# A nanobody against the Stakelama proteasome lid subunit RPN8/RPN11

Target, possibly a single domain of the protein: MKPEISSAILRQVMDRADRAGGQEVCGLLRGRGPVIRQALATANIAADPQRAFEIEPAALLRAHRLARRTGGLEILGCYHSHPNGRTDPSPRDAQAAAADEKLWLIVTPDSARLWRARPHGMLHGRFDPVAFGIRTGKRDIRAVTGVCRHRTVQGWSFELDYLTD

Starting nanobody: QVQLVESGGGSAQPGGSLRLSCAVSGSTDDVLYVGWFRQAPGKQRELVARIYIPLGLTNYADSVKGRFTISRDNGWNTVYLQSNSLKPEDSAVYYCNVELAIITADSRNNYWGQGTQVTVSS

Structure prediction before any mutation:
């Protein structure tokens, strides 16, 4: 089943990226089955936060404590932002990623793309693009096969997924 | 839900000082950052300083390093921005900001104060 994330969660993650200016933000994706129900914001402790991310080590302990208060959601993956405007993982991202089938959501202040870390992935030997749904209302789910983009006035727009994109 | 009460803005001469305060109350268990942003007319809002609450770590914009100090009381409920050696370029509306760690479809993870004007005149 393809992953799903609410428009509200995605917008808030993008807003977080916007507030960070030229630095990468990062965090955890939590949910149940293929449904992302929570994004957990974490500090980025990388030495070069303009070009890299490293999730603050106590974040897993905080996630555990918060999970008891929010219903025991699983960690489905992580997210981080790219100040350079790209929504594809870098070679550095691939070096940091385990081939563990976890989701990697990459955002900018107004765009996002979803990836899965796996053995021999199409990009950098690690990542495959992932089709997902954006829930915009109770019965309204927008299919995304590539990059999604949000403008404050215009709303959501979508680009087609290309295998080498 | 988080409530913010800002105070301490106003006017100063170049080289003077102001101290801004932000009292934070409500549901504060998952607060990640508390800090200050500012926005001058015609400019983008920019981070001035913030505290990473879990570890007490501070971060400053380059333009204010060595002049501004962010701090908190023992309970972290109130965050202060001591703004020294003020310059006309520091004139802006200053906003207290609280960022929570948990983001869900039904929750608000980011809170802004009403803003307080800081004016540094020549």
């Amino acid at each position: 089943m393809k992953p799903e994330i609410s428009s509200a969660i995605l917008r808030q993650v993008m807003d977080r990226a916007d507030r960070a200016g030229g630095q990468e933000v990062c965090g955890l994706l939590r949910g149940r089955g293929p449904v992302i129900r929570q994004a957990l914001a974490t500090a980025n402790i990388a030495a070069d936060p303009q070009r890299a991310f490293e999730i603050e080590p106590a974040a897993l302990l905080r996630a555990h404590r918060l999970a008891r208060r929010t219903g025991g959601l699983e960690i489905l993956g992580c997210y981080h932002s790219h100040p350079n405007g790209r929504t594809d993982p870098s070679p550095r991202d691939a070096q940091a990623a385990a081939a563990d089938e976890k989701l990697w959501l990459i955002v900018t202040p107004d765009s996002a793309r979803l990836w899965r870390a796996r053995p021999h992935g199409m990009l950098h030997g690690r990542f495959d693009p992932v089709a997902f749904g954006i829930r915009t209302g109770k019965r309204d789910i927008r299919a995304v096969t590539g990059v999604c983009r949000h403008r404050t006035v215009q709303g959501w727009s979508f680009e087609l997924d290309y295998l080498t994109d | 839900q988080v409530q913010l009460v800002e105070s301490g803005g106003g006017s100063a001469q170049p080289g003077g000082s102001l101290r801004l305060s932000c009292a934070v109350s409500g549901s504060t268990d998952d607060v990640l950052y508390v800090g200050w942003f500012r926005q001058a007319p015609g400019k983008q809002r920019e981070l001035v300083a913030r505290i990473y609450i879990p570890l007490g770590l501070t971060n400053y914009a380059d333009s204010v390093k060595g002049r501004f100090t962010i701090s908190r009381d023992n309970g972290w409920n109130t965050v202060y921005l001591q703004s020294n050696s003020l310059k006309p370029e520091d004139s802006a509306v200053y906003y207290c900001n609280v960022e929570l760690a948990i983001i869900t479809a039904d929750s608000r993870n980011n809170y802004w104060g009403q803003g307080t004007q800081v004016t540094v005149s020549s």

The site combines a target helix bearing Ile9, Gln12, Arg16 and Arg19, a strand from Gln38 to Ala41, and nearby loops. The binder's CDR3 pairs with the strand and lies against the helix, where its Glu99 forms salt bridges with both arginines. CDR1 reaches target Arg69, and CDR2 meets target Ala43 and Glu56.

Nothing here is measured: structures and effects on binding are all computed predictions. Numbering is sequential along each chain and follows no antibody scheme. Each step changes the parent, the best binder so far.

## Step 1: glutamate in place of Arg108

Arg108 in CDR3 only grazes target Gln12. Reversing its charge is predicted to be harmless but brings no gain, so the parent stays. Glutamate makes the same marginal contact, which suggests that charge matters little here.

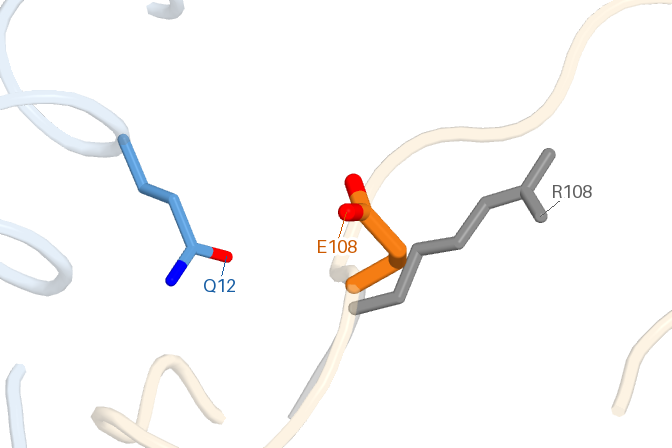
Glutamate (orange) in place of Arg108 (gray), beside target Gln12 (blue). Dashes in these pictures mark polar contacts in a single prediction; the description keeps to bonds found in a majority of the models.

## Step 2: asparagine in place of Asp29, phenylalanine in place of Tyr52

Asp29 in CDR1 forms a salt bridge with target Arg69. Tyr52 in CDR2 rests against target Ala43 and Glu56, hydrogen bonding to the latter. The variant is predicted to bind far more weakly and is dropped. Phenylalanine keeps the packing, but the hydrogen bond and salt bridge disappear, as does binder Leu55's contact with Glu56. Either the missing charge or the missing hydroxyl could contribute.

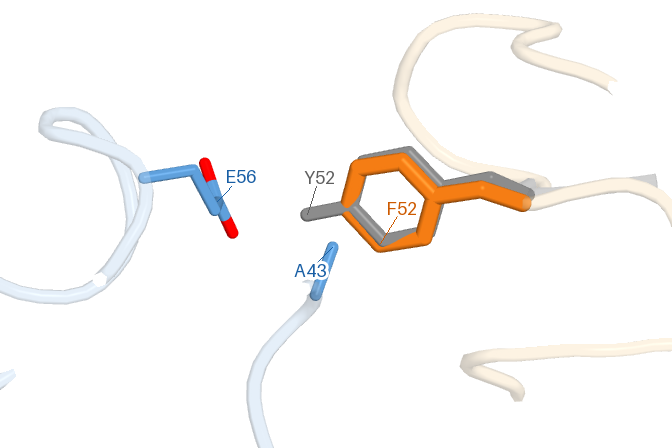
Phenylalanine in place of Tyr52, with target Ala43 and Glu56.

## Step 3: tyrosine in place of Asp29

Asp29, the partner of target Arg69, now changes alone. The result is far inferior by the score. Tyrosine finds no stable contact and the binder shifts, suggesting that the charge pair helps position this parent.

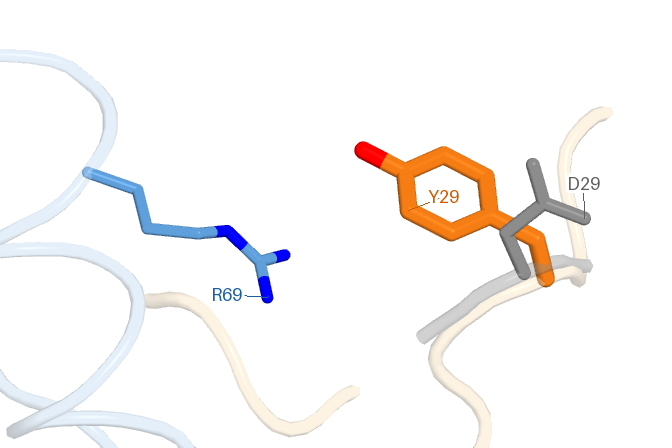
Tyrosine in place of Asp29, with target Arg69.

## Step 4: phenylalanine in place of Leu55

Leu55 in CDR2 lies against target Glu56. The change is predicted to be harmful. Phenylalanine contacts target Ala58 instead, perhaps because its ring fits poorly where leucine sits.

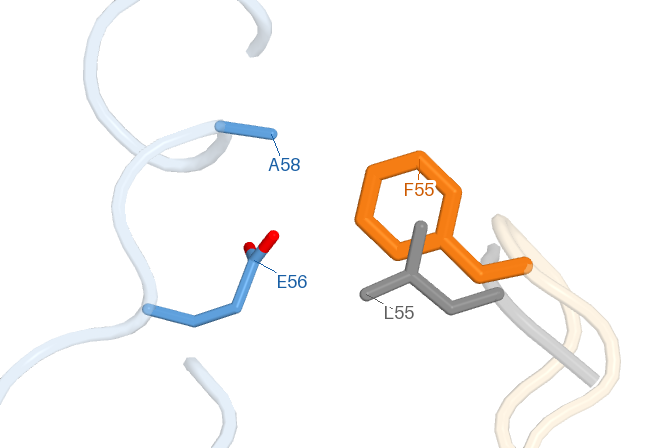
Phenylalanine in place of Leu55, with target Glu56 and Ala58.

## Step 5: glutamate in place of Asn110

Asn110 in CDR3 rests on target Arg19. Weaker binding is predicted, although glutamate keeps that contact and adds a salt bridge. Binder Glu99 already pairs with this arginine, so another acid may not repay the cost of shedding its water.

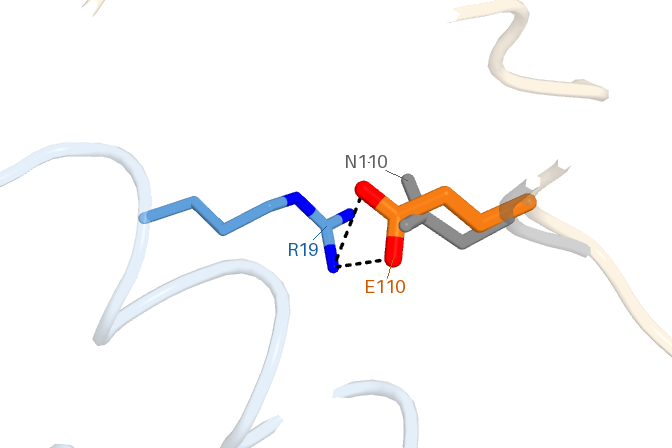
Glutamate in place of Asn110, with target Arg19.

## Step 6: valine in place of Ile102

Ile102 in CDR3 sits against target Gln38 and Leu66. Trimming it by one carbon is predicted to be very damaging. Valine keeps both partners, but binder Ser107 and Asn109 lose their backbone hydrogen bonds to target Gln12, and binder Asn110 leaves target Arg19. Isoleucine's full bulk may help seat the rest of the loop.

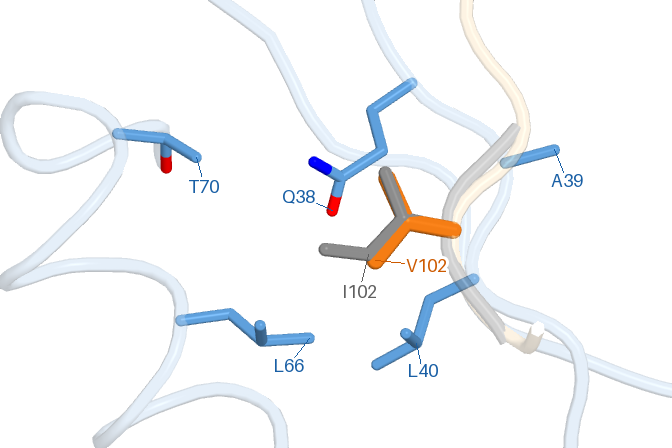
Valine in place of Ile102, with target Gln38, Leu40 and Leu66.

## Step 7: proline in place of Ile103, threonine in place of Asn110

In CDR3, Ile103 contacts target Ile9, Gln12 and Ala39 and shares a backbone hydrogen bond with Ala39, while Asn110 meets target Arg19. By the score, the pair is far inferior. The binder can no longer be placed reliably. Proline lacks an amide hydrogen and could disrupt strand pairing, though threonine's effect cannot be separated.

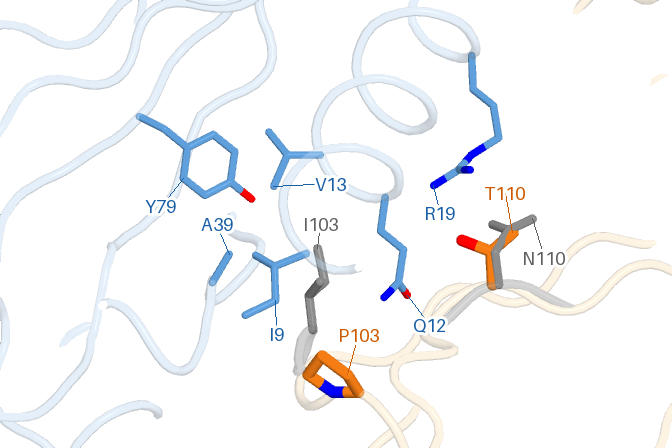
Proline in place of Ile103 and threonine in place of Asn110, laid onto the parent's pose, with target Ile9, Gln12, Arg19 and Ala39.

## Step 8: glutamine in place of Ile102

A polar side chain replaces the isoleucine beside target Gln38 and Leu66. This variant is predicted to bind much more weakly, and its placement is uncertain. Together with the valine result, this suggests that the position needs both size and nonpolar character.

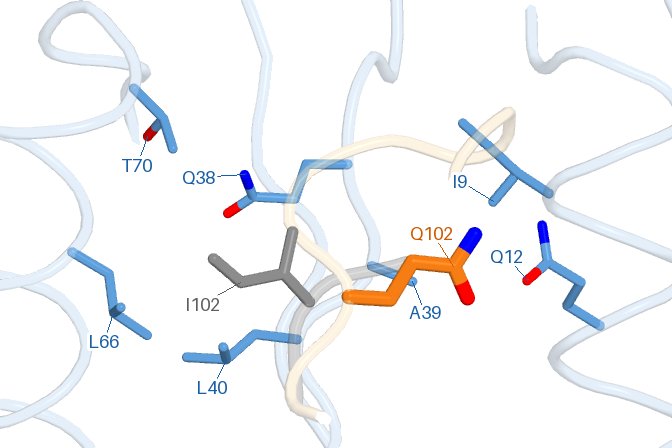
Glutamine in place of Ile102, overlaid on the parent's pose, with target Gln38, Leu40 and Leu66.

## Step 9: glutamate in place of Asp30, aspartate in place of Ser107

Asp30 in CDR1 brushes target Arg62, and Ser107 in CDR3 has a backbone hydrogen bond to target Gln12. Together the changes are predicted to be damaging. Glu30 reaches target Leu66 and forms a salt bridge with target Arg69, and Asp107 keeps the hydrogen bond. However, binder Trp112 loses target Arg19, which may outweigh the gains.

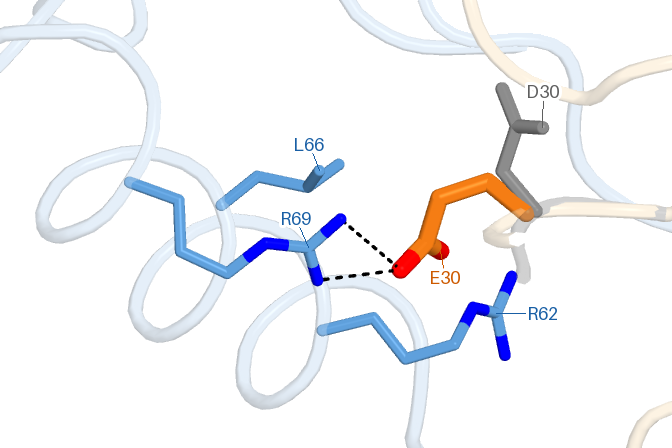
Glutamate in place of Asp30, with target Arg62, Leu66 and Arg69.

## Step 10: threonine in place of Val31, tyrosine in place of Arg108

Val31 in CDR1 and Arg108 in CDR3 make glancing contact with target Arg62 and Gln12, respectively. The variant is inferior by the score. Neither new residue holds a contact, and packing is lost between binder Glu99 and target Arg16 and between binder Trp112 and target Arg19. The cost may be indirect, through loop shape.

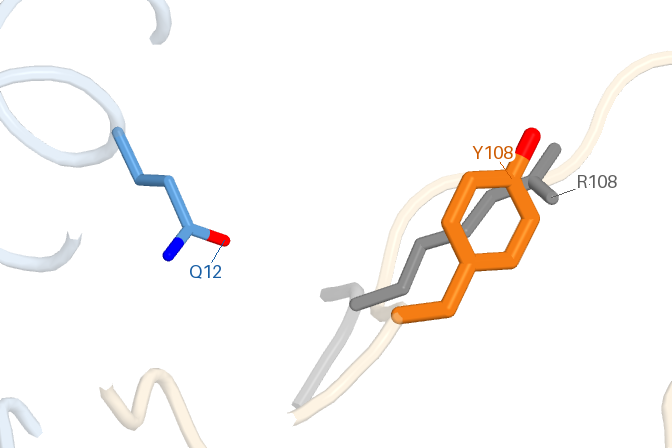
Tyrosine in place of Arg108, with target Gln12.

## Step 11: phenylalanine in place of Tyr33, threonine in place of Ile103

Tyr33 in CDR1 skims target Arg16 and Ala43, while Ile103 nestles among target Ile9, Gln12 and Ala39. The combination is predicted to be very harmful, and no dependable pose emerges. Smaller, polar threonine plausibly suits that largely nonpolar spot poorly, but the change at 33 may contribute.

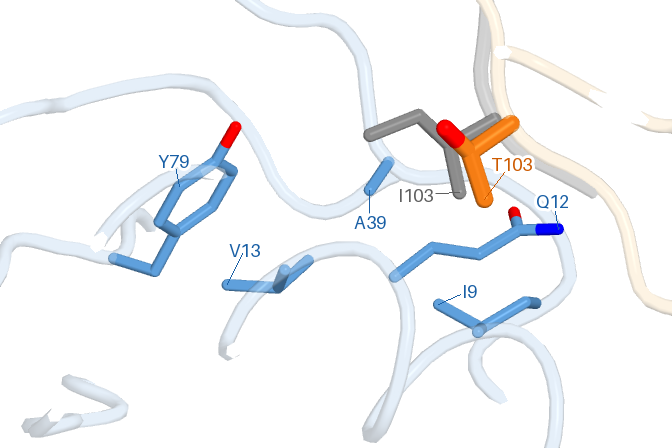
Threonine in place of Ile103, with target Ile9, Gln12 and Ala39.

## Step 12: proline in place of Leu55

The parent is still the starting design, with Leu55 against target Glu56. Proline is predicted to be advantageous and is carried forward. It keeps that contact, while binder Tyr52 loses both its packing and its hydrogen bond with Glu56. At target Gln12, binder Asn109 gains a hydrogen bond and binder Ser107 loses one. A compact, rigid residue may suit this part of CDR2 better than leucine or phenylalanine.

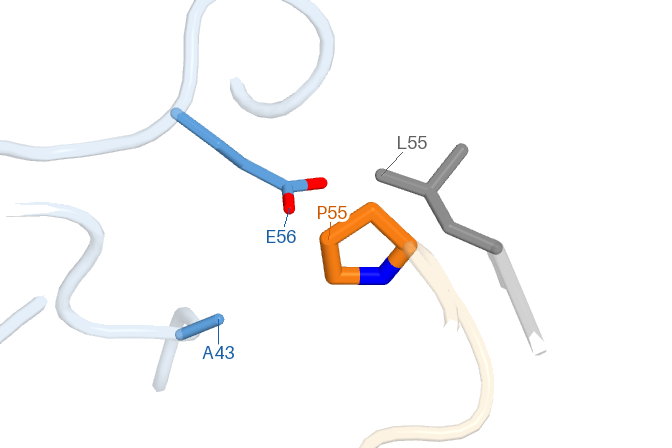
Proline in place of Leu55, with target Ala43 and Glu56.

## Step 13: arginine in place of Pro54, proline in place of Ala101

Pro54 in CDR2 lightly touches target Ala43, Glu56 and Arg62. Ala101 in CDR3 bonds backbone to backbone with target Ala41. The variant is predicted to bind more tightly and becomes the parent. Pro101 preserves the bond, while Arg54 has no settled partner. Binder Asp30 gains a salt bridge with target Arg62, binder Leu47 meets target Gly21, and binder Asn109 loses its hydrogen bond to target Gln12. This step alone cannot apportion the benefit.

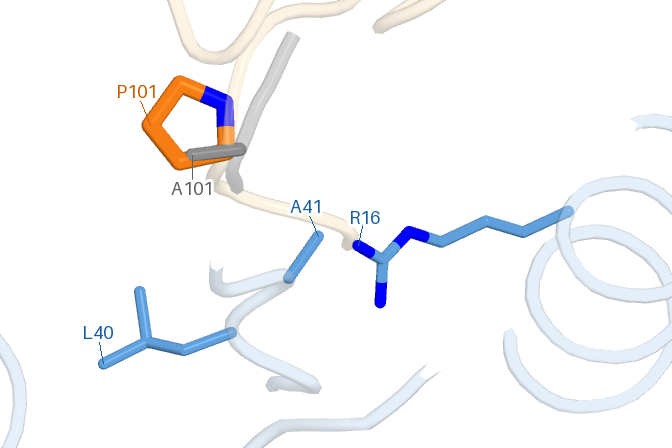
Proline in place of Ala101, with target Arg16, Leu40 and Ala41.

## Step 14: glutamate in place of Arg108

In this parent, Arg108 has no lasting target contact. The change is predicted to be tolerated, without benefit, and is not kept. Glutamate is equally unengaged, consistent with a position at the interface's margin.

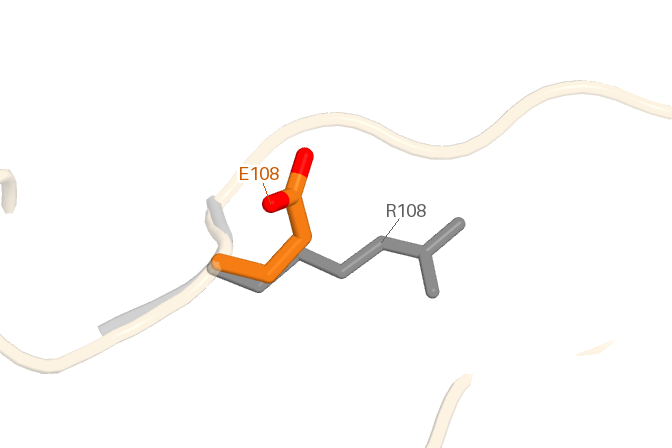
Glutamate in place of Arg108, with no target residue near enough to draw.

## Step 15: alanine in place of Pro101

This reverses the change at the residue bonded to target Ala41, leaving binder Arg54 in place. The score is essentially unchanged, so Pro101 stays. Alanine makes the same backbone bond, though the salt bridge from binder Asp30 to target Arg62 disappears. The gain in step 13 therefore probably comes from position 54, for reasons its contacts do not reveal.

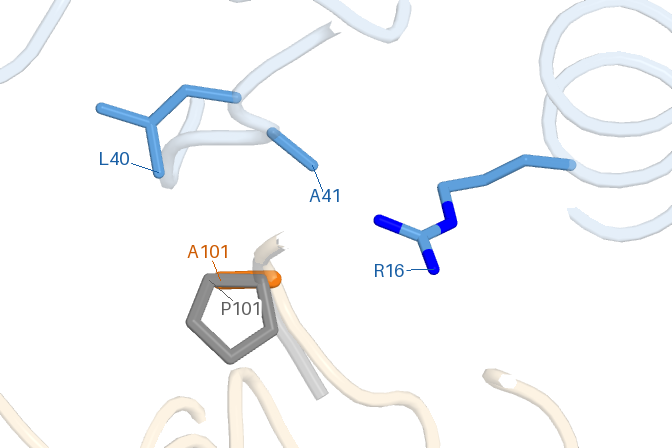
Alanine in place of Pro101, with target Arg16, Leu40 and Ala41.

## Step 16: lysine in place of Ile102, aspartate in place of Asn109

In CDR3, Ile102 now rests on target Gln38, and Asn109 only just reaches target Gln12. Far weaker binding is predicted, with no trustworthy pose. A charge at 102 is a likely cause, given that position's earlier sensitivity, but the aspartate is not tested alone.

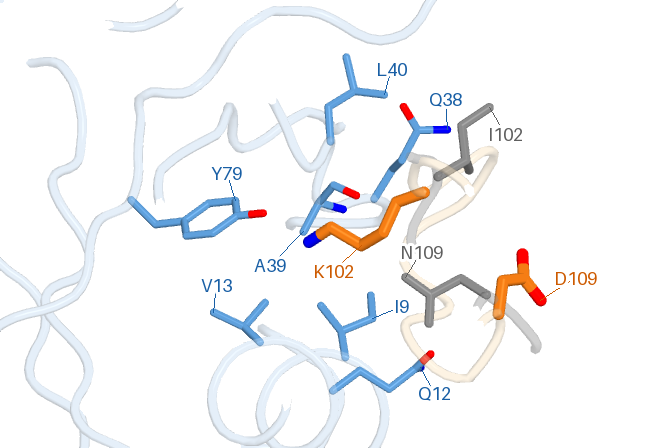
Lysine in place of Ile102 and aspartate in place of Asn109, laid onto the parent's pose, with target Gln12, Gln38 and Leu40.

## Step 17: glycine in place of Arg50

Arg50 in CDR2 makes faint contact with target Arg19, Ala20 and Gln23. Removing its side chain is predicted to be helpful, and the change is kept. Glycine has no stable contact itself, but binder Leu47 gains target Ala20, while binder Pro55 leaves target Glu56. Losing bulk and positive charge near target Arg19 may let the framework settle closer.

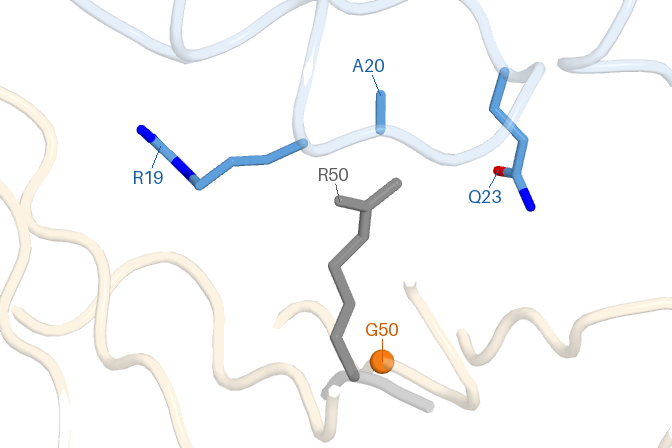
Glycine in place of Arg50, with target Arg19, Ala20 and Gln23.

## The design with Gly50, Arg54, Pro55 and Pro101

The best design overall: QVQLVESGGGSAQPGGSLRLSCAVSGSTDDVLYVGWFRQAPGKQRELVAGIYIRPGLTNYADSVKGRFTISRDNGWNTVYLQSNSLKPEDSAVYYCNVELPIITADSRNNYWGQGTQVTVSS

It is far superior to the start by the score, and its interface is modelled with confidence. Alongside CDR3, framework residues Phe37 and Trp112 contact target Arg19. In CDR2, Tyr52 and Pro55 meet target Ala43, Leu57 meets target Ile45, and Asn59 meets target Gln23.

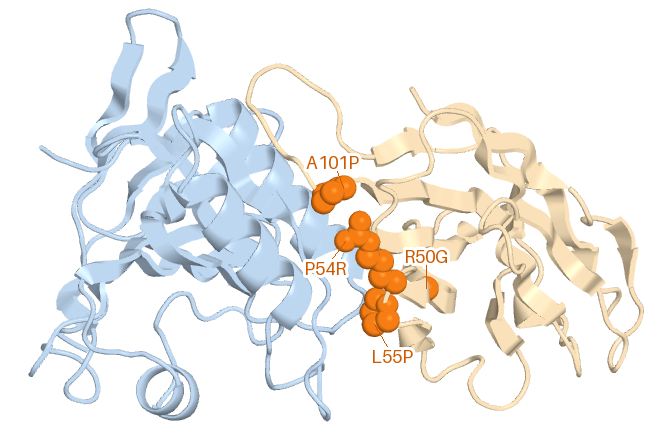
The final complex, with the target pale blue, the binder pale orange and side chains that differ from the start as orange spheres.

## What this target wants from a binder

The predictions favor a CDR3 whose backbone pairs with target Ala39 and Ala41, with large nonpolar side chains at binder positions 102 and 103. Every variant replacing either isoleucine fares far worse, although 103 is never changed alone. Position 101 accepts alanine or proline. Along the target helix, the favored arrangement has binder Glu99 pairing with Arg16 and Arg19, and the binder's neutral Phe37, Asn110 and Trp112 around the latter.

In CDR2, the predictions favor glycine over arginine at 50 and compact proline at 55. Binder Arg54 lies near target Arg62, a possible repulsion, so its apparent benefit may come from removing Pro54. Binder Asp29 is worth keeping, since replacing it is predicted to harm the starting design, although its salt bridge is not among the final contacts.

The predictions argue against smaller or polar residues at 102 and 103, phenylalanine at 55, and acids added simply because the site is rich in arginine. Glutamates at 30 and 110 both form salt bridges, yet the variants carrying them are predicted to bind more weakly.